Target, a viral DUF559 domain-containing protein: MAAKLSNVGQALQLLGFSYVTEHKFHPVRHWRFDYALPQLGIAIEYEGLYSKKSRHTSIKGFREDCRKYNEAALLGWVVIRVTNDMLKSGEVLDYLKKIQNVE

Starting nanobody, numbered sequentially along the chain: QVQLVESGGGLVQAGGSLRLSCAASESTLSSYNMGWFRQAPGPEREFVATIIKSGGTAYYRNSVKGRFTISRDNAKNTVYLQMNNMKPEDTAVYYCAAIRYGGNIGAEYYDYWGQGTQVTVSS

A model of the two together, with the target as the first chain:
């Protein structure tokens, strides 16, 4: 029986990744990645789609997220975005396992 | 493996300019994101600027933005830091650093370092 995942950190621990949380990556903007593998240039962002705040400010928040992710890409980060459904289903593990298998 | 050597440090009066160079000895610098860090008397190296390997996008600490410019010449395997309008608080040992993946403001994530070059700004 697969372990039930409460957050992305548990998925990272299960697969043996070394990671940091709330990782600052931008020298000017106050952007942070929820989870990061700085040695690999990989970030994992949890997308809380159903929070009251997300629904209330969705267009502005979406535009700001686009800016954040574009700047991350230009800095050479690979950003994996994870929804609650992907966490609950274990789909997040499929993406993380692909990281382990990249040589 | 990359070996980095900084040069161009020295004494400059406030308001003056210096250009630092960072030469790599063996490999193609184009494979690395490059950063400049500095250390004044005190505990840690502080981020100054980074330039990423693809496209040459550059980022700066806020206090040097508009005064310093990082650039790279991949043909010469060299990274530069042009420092204009220098201030006494810019006085530090300046280090060149390289990392293969992901641009970063944290010194602890950089794999390769130069020996440093002293920059002193007199008032």
């Amino acid at each position: 029986m697969a372990a039930k995942l409460s957050n992305v950190g548990q998925a990272l621990q299960l697969l043996g990744f070394s990671y940091v949380t709330e990782h600052k990556f931008h020298p000017v903007r106050h952007w942070r990645f929820d989870y990061a593998l700085p040695q690999l240039g990989i970030a994992i962002e949890y997308e809380g789609l159903y929070s009251k705040k997300s629904r209330h400010t969705s267009i502005k928040g979406f535009r700001e997220d686009c800016r954040k992710y574009n700047e991350a890409a230009l800095l050479g980060w690979v950003v994996i975005r994870v929804t609650n459904d992907m966490l609950k289903s274990g789909e997040v593990l499929d993406y993380l396992k692909k990281i382990q298998n990249v040589e | 493996q990359v070996q980095l050597v900084e040069s161009g440090g020295g004494l400059v009066q406030a308001g003056g300019s210096l250009r630092l160079s960072c030469a790599a000895s063996e490999s193609t610098l184009s494979s690395y994101n490059m950063g400049w860090f500095r250390q004044a008397p005190g505990p840690e190296r502080e981020f100054v600027a980074t330039i990423i390997k693809s496209g040459g996008t550059a980022y700066y600490r806020n206090s040097v933005k508009g005064r310093f410019t990082i650039s790279r010449d991949n043909a010469k395997n060299t990274v530069y830091l042009q420092m204009n309008n220098m201030k006494p608080e810019d006085t530090a040992v300046y280090y060149c650093a390289a990392i293969r993946y992901g641009g970063n403001i944290g010194a602890e994530y950089y794999d390769y370092w130069g020996q440093g070059t002293q920059v002193t700004v007199s008032s």

Nothing here was tested at the bench: all structures and effects on binding are model predictions.

## Round 1

Owing to Gly103Asn + Ile105Pro + Tyr109Phe, the predicted complex weakens relative to the starting nanobody, our first reference. These CDR3 swaps add an amide, constrain the backbone and remove a hydroxyl. Neither design docks convincingly, so contacts cannot explain the drop.

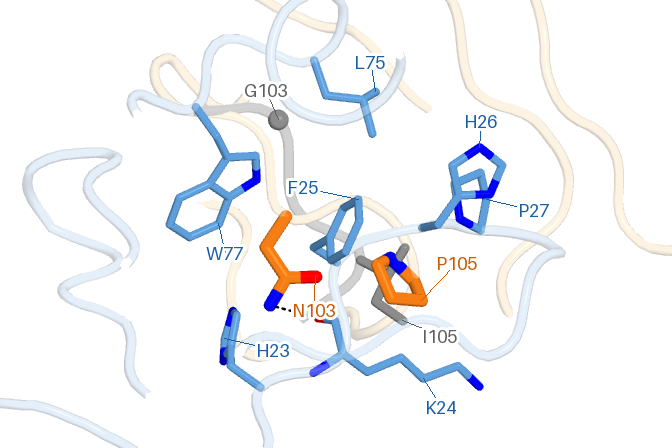
Ile105Pro and Gly103Asn near target His23 to Pro27, Leu75 and Trp77, with old side chains gray, new ones orange and target residues blue. Throughout, dashed lines are the polar contacts of just the one model drawn; the description keeps to bonds found in a majority of the models.

## Round 2

The bottom line on Tyr101Phe + Gly103Asn + Tyr109Pro is poorer predicted binding. CDR3 gives up a hydroxyl, a flexible glycine and an aromatic ring, and its placement remains uncertain.

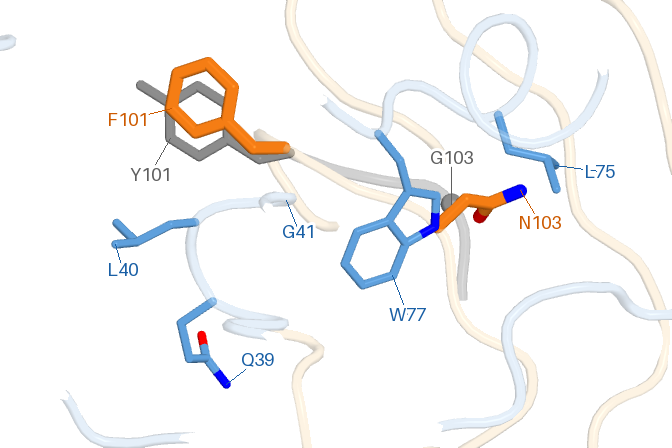
Tyr101Phe and Gly103Asn near target Gln39 to Gly41, Leu75 and Trp77.

## Round 3

With Ile52Pro + Gly103Tyr + Asn104Val, the binder is likely looser than the reference. Proline restricts CDR2 while CDR3 becomes more hydrophobic, but no dependable interface emerges.

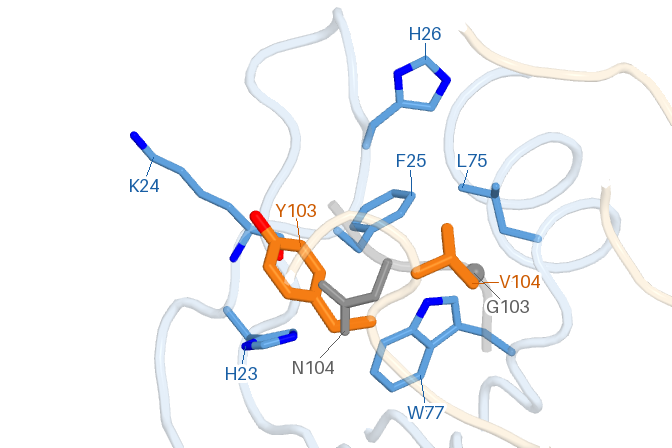
Gly103Tyr and Asn104Val near target His23 to His26, Leu75 and Trp77, with the old binder laid onto the new pose.

## Round 4

Against the target, the Gly102Asp + Tyr109Asp variant is predicted to perform worse than the reference. Two added negative charges leave CDR3 still without a reliable position, so the starting nanobody stays.

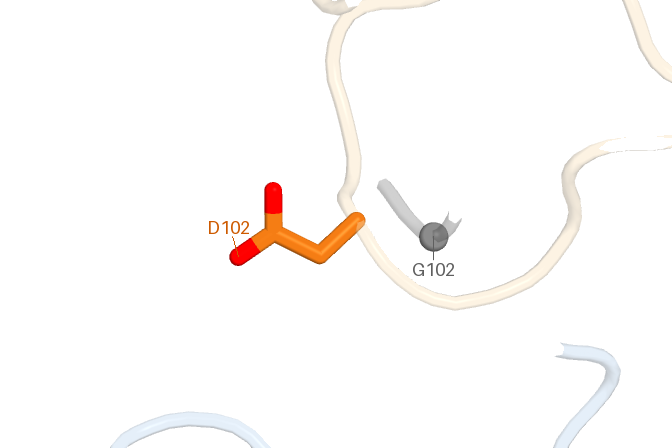
Gly102Asp, with the old binder laid onto the new pose and no target residue close enough to draw.

## Round 5

Probably, Tyr59Leu + Gly102Thr + Tyr109Trp leaves the binder holding the target far more tightly. A well-defined complex appears, and this design becomes the reference.

In CDR2, Leu59 rests against target His26, Pro27 and Leu75. In CDR3, Thr102 meets target Gly41, Gly76 and Trp77, while Trp109 lies against target Val20, His23 and Pro38. Leucine and tryptophan plausibly suit these largely nonpolar patches, and threonine may steady the loop while fitting beside two glycines. The swaps arrive together, so they share the credit.

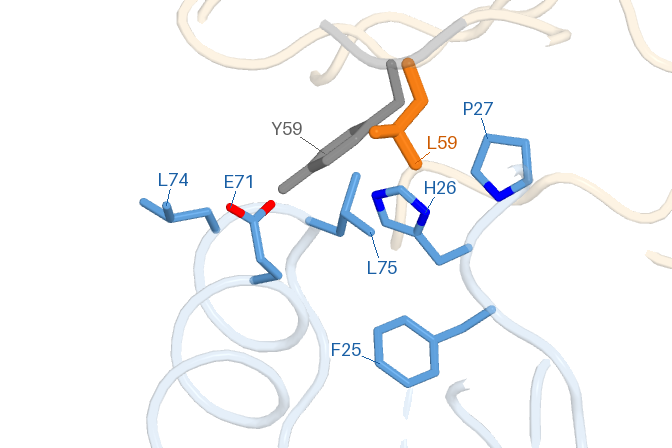
Tyr59Leu beside target Phe25 to Pro27, Glu71, Leu74 and Leu75.

## Round 6

Owing to Ile52Lys + Tyr101Trp + Thr102Asn, the modelled complex weakens sharply and loses its defined arrangement. In the reference, Ile52 touches target Leu75 and Tyr101 lies along target Gln39, Leu40 and Gly41. Lysine brings charge to a greasy contact, tryptophan needs more room, and asparagine removes the methyl group at 102. Any of these could be responsible.

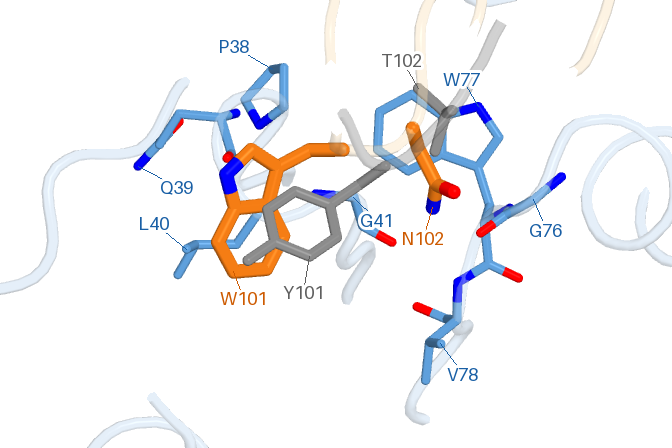
Tyr101Trp and Thr102Asn near target Pro38 to Gly41 and Gly76 to Val78, laid onto the earlier pose.

## Round 7

For Leu59Thr + Tyr101Ile + Gly103Leu, the bottom line is much poorer predicted binding, with no reliable docking. The swaps shrink the nonpolar side chain facing target Pro27 and remove the ring alongside target Leu40. They also add bulk at Gly103, whose backbone hydrogen-bonds to that of target Leu75 in the reference.

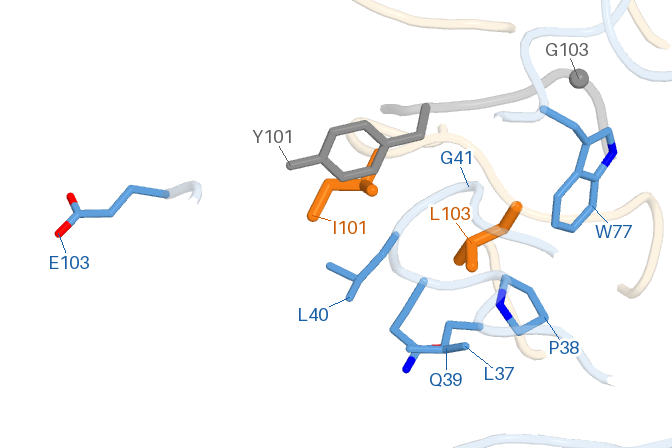
Tyr101Ile and Gly103Leu near target Leu37 to Gly41 and Trp77, laid onto the earlier pose.

## Round 8

Carrying Ile52Phe + Thr102Tyr + Gly103Gln, the binder is likely far looser than the reference, and its position becomes unclear. All three side chains grow where the binder meets target Leu75, Gly76 and Trp77, so crowding is a reasonable guess.

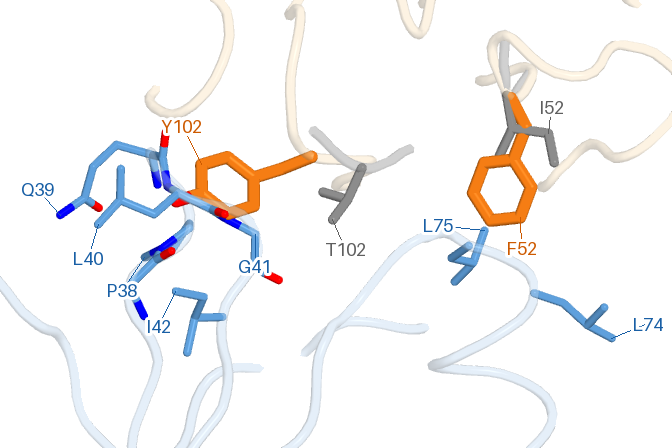
Thr102Tyr and Ile52Phe near target Leu37 to Ile42, Leu74 and Leu75, laid onto the earlier pose.

## Round 9

The Asn104Glu + Gly106Met variant is expected to perform far worse against the target than the reference, and it no longer docks convincingly. Asn104 only grazes target His23, Pro38 and Trp77, and Gly106 has no lasting contact. Such light contacts do not explain so large a loss.

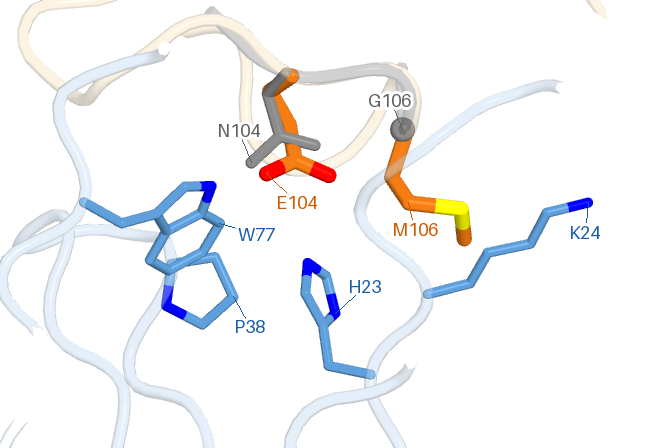
Asn104Glu and Gly106Met near target His23, Lys24, Pro38 and Trp77, laid onto the earlier pose.

## Round 10

Thr57Met + Ile105Arg probably leaves the binder much more weakly attached, with no settled orientation. In the reference, Thr57 of CDR2 touches target Leu74 and hydrogen-bonds to its backbone, while Ile105 nestles against the target stretch from Lys24 to Pro27. Methionine lacks threonine's hydroxyl, and arginine puts a positive charge near the target's lysine and rings.

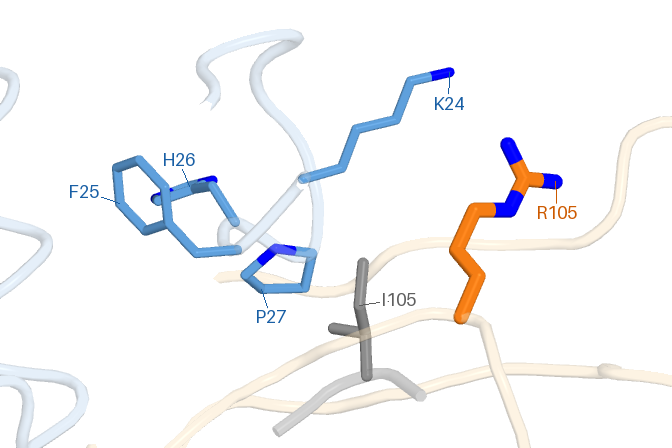
Ile105Arg beside target Lys24, Phe25, His26 and Pro27.

## Round 11

Owing to Leu59Ile + Asn104Gln + Ile105Asn, the predicted complex becomes much weaker and poorly defined. Positions 59 and 105 both contact target His26 and Pro27 in the reference. Reshaping one and making the other polar may spoil that shared packing, although the longer amide at 104 could also contribute.

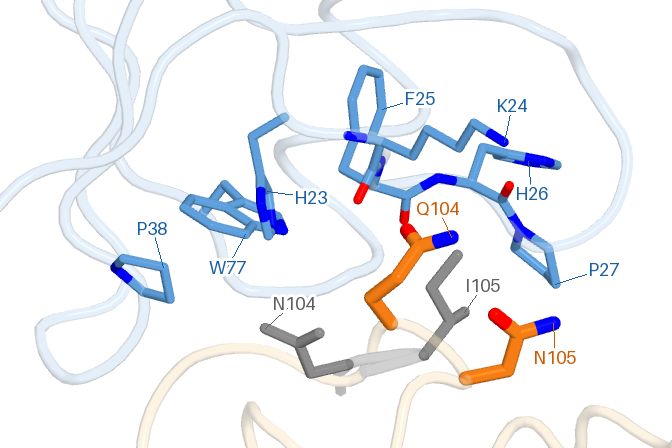
Asn104Gln and Ile105Asn near target His23 to Pro27, Pro38 and Trp77.

## Round 12

The verdict on Ile52Thr + Thr57Ser + Thr102Pro is much poorer computed binding, without a trustworthy placement. Both CDR2 swaps trim nonpolar surface from the contact with target Leu74 and Leu75, though serine keeps a hydroxyl. Proline may also distort CDR3 just before the backbone bond made by Gly103.

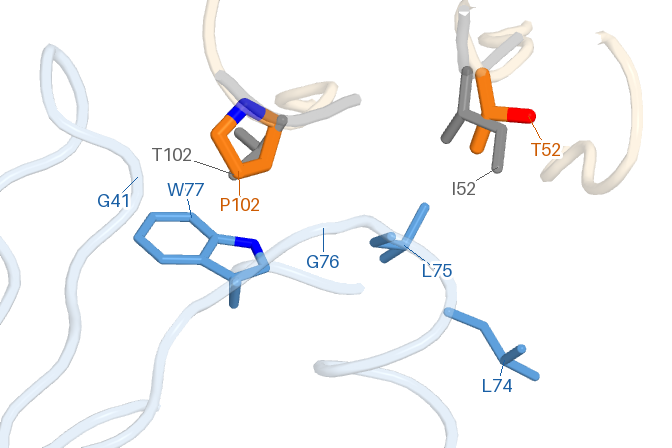
Thr102Pro and Ile52Thr near target Gly41 and Leu74 to Trp77.

## Round 13

With Thr57Val + Leu59Phe + Gly103Leu, the binder is likely much looser than the reference, and the docking is again uncertain. Valine matches threonine's shape but has no hydroxyl to offer target Leu74. The other swaps add bulk near target Leu75, so the cause cannot be separated.

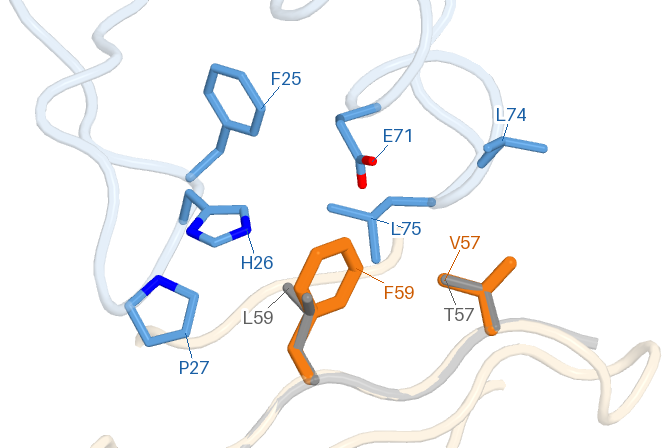
Thr57Val and Leu59Phe near target Phe25 to Pro27, Glu71, Leu74 and Leu75, laid onto the earlier pose.

## Round 14

Against the target, Tyr101Glu + Thr102Leu + Ile105Val is predicted to fare far worse than the reference, losing a clear binding mode. Glutamate replaces the ring beside target Leu40 with a charge, leucine needs more space by target Gly76, and valine offers less surface to target Phe25. Each could disturb the fit of CDR3.

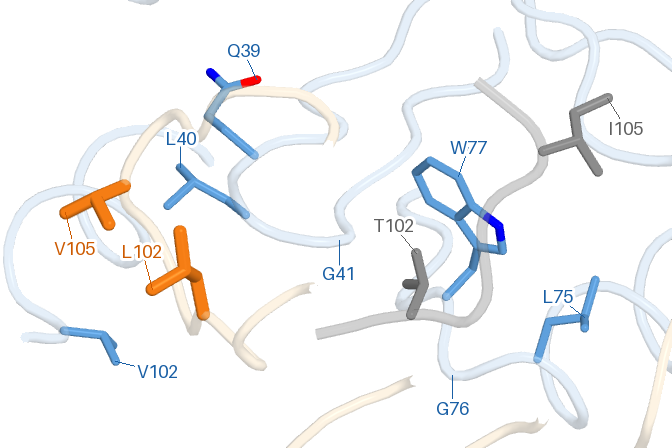
Thr102Leu and Ile105Val with target Gln39 to Gly41 and Leu75 to Trp77, laid onto the earlier pose.

## Round 15

Probably, Tyr101Phe + Asn104Glu + Gly106Met leaves the binder gripping more tightly, and it becomes the reference. Phe101 keeps tyrosine's contacts with target Gln39, Leu40 and Gly41. Glu104 turns a glancing contact into a hydrogen bond with target His23, whose ring can donate to a carboxylate. Met106 brushes target His23 and Lys24, while Trp109 loses contact with that histidine.

Only the missing hydroxyl at 101 separates this design from round 9. Phenylalanine therefore makes the difference in this setting, although its contacts do not show why.

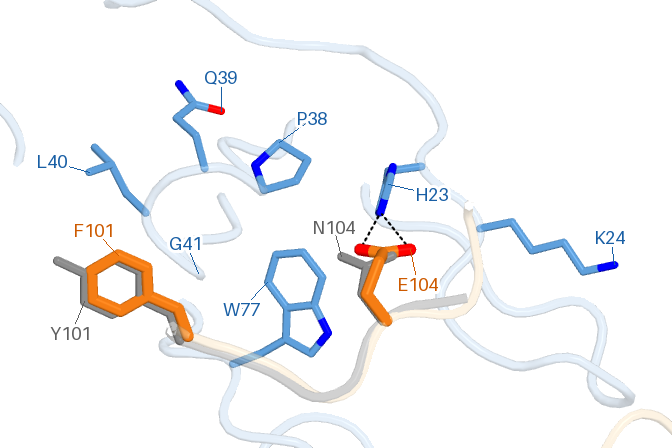
Tyr101Phe and Asn104Glu near target His23, Lys24, Pro38 to Gly41 and Trp77.

## Round 16

Owing to Thr57Trp + Gly103Thr, the modelled complex weakens, though it stays well defined. Trp57 spreads over target Glu71, Leu74 and Leu75 but gives up the hydrogen bond to Leu74. Thr103 keeps the backbone bond to target Leu75 and also leans against it, so glycine is not essential for that bond.

Elsewhere, Glu104 gains contact with target Trp77, Trp109 regains target His23, and Phe101 loses target Gly41. The added packing may not repay the lost hydrogen bond.

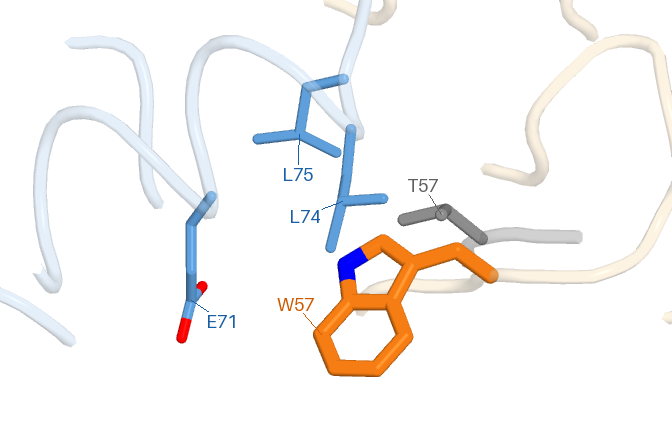
Thr57Trp beside target Glu71, Leu74 and Leu75.

## Round 17

The bottom line on Thr57Val + Ile105Gly is much poorer predicted binding, with the binder's position now in doubt. The pair removes both the hydroxyl facing target Leu74 and the entire side chain lying against target Lys24 to Pro27. Either could be an important anchor.

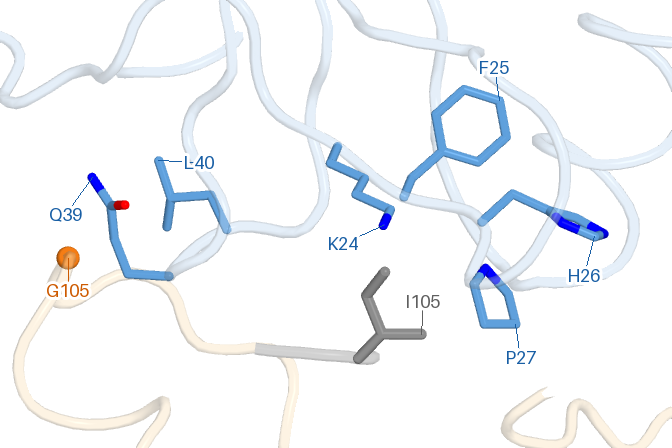
Ile105Gly with target Lys24 to Pro27, Gln39 and Leu40, laid onto the earlier pose.

## Round 18

With Phe101Tyr + Met106Asn, the binder is likely tighter than the reference and takes its place. Tyr101 retains the contacts with target Gln39, Leu40 and Gly41. Where methionine only skimmed the surface, Asn106 hydrogen-bonds to the backbone of target Lys24.

This design differs from round 9 only at 106, so asparagine is clearly favored over methionine alongside Tyr101 and Glu104. Its short amide plausibly suits an accessible stretch of target backbone.

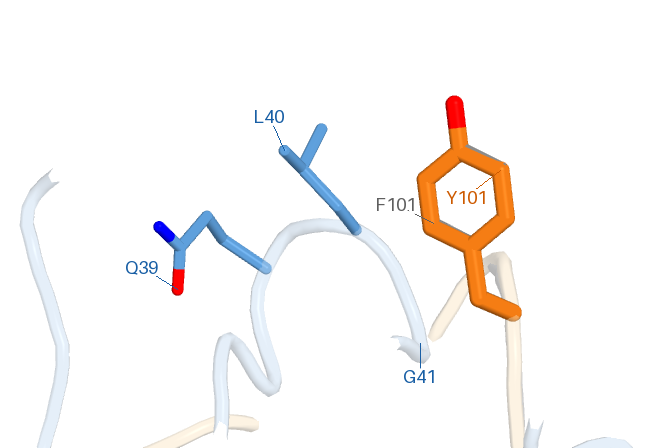
Phe101Tyr beside target Gln39, Leu40 and Gly41.

## What the target wants

The round 18 design is the best overall, with far better predicted binding than the start. It carries Tyr59Leu + Gly102Thr + Asn104Glu + Gly106Asn + Tyr109Trp.

Final nanobody: QVQLVESGGGLVQAGGSLRLSCAASESTLSSYNMGWFRQAPGPEREFVATIIKSGGTALYRNSVKGRFTISRDNAKNTVYLQMNNMKPEDTAVYYCAAIRYTGEINAEWYDYWGQGTQVTVSS

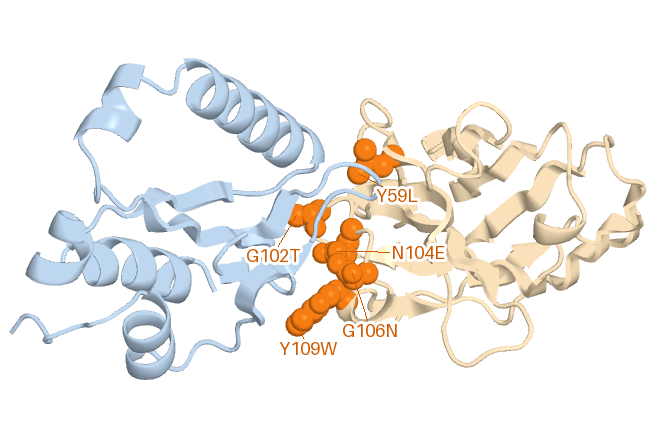
The final complex, with the target pale blue, the binder pale orange and side chains that differ from the start as orange spheres.

The predictions favor medium-sized aliphatic side chains at binder positions 52, 59 and 105, covering target Leu75 and the Lys24 to Pro27 stretch. Framework Phe47 and Asn62 extend this contact at target Pro27 and Val28. They also favor tyrosine or phenylalanine at 101 along target Gln39 to Gly41, compact threonine at 102 by target Gly76 and Trp77, and tryptophan at 109 against target Val20 and Pro38.

Hydrogen bonds complete the modelled interface, mostly to the target's backbone: Thr57 to target Leu74, the Gly103 backbone to target Leu75, and Asn106 to target Lys24. Glu104 adds one to target His23.

The predictions argue against charge or lost bulk at 52 and 105, large side chains at 102 and 103, losing the ring at 101, and replacing Thr57. These cautions come from combined swaps, so they are less certain for any single position, and rounds 9, 15 and 18 show how much a swap's effect can depend on its neighbors.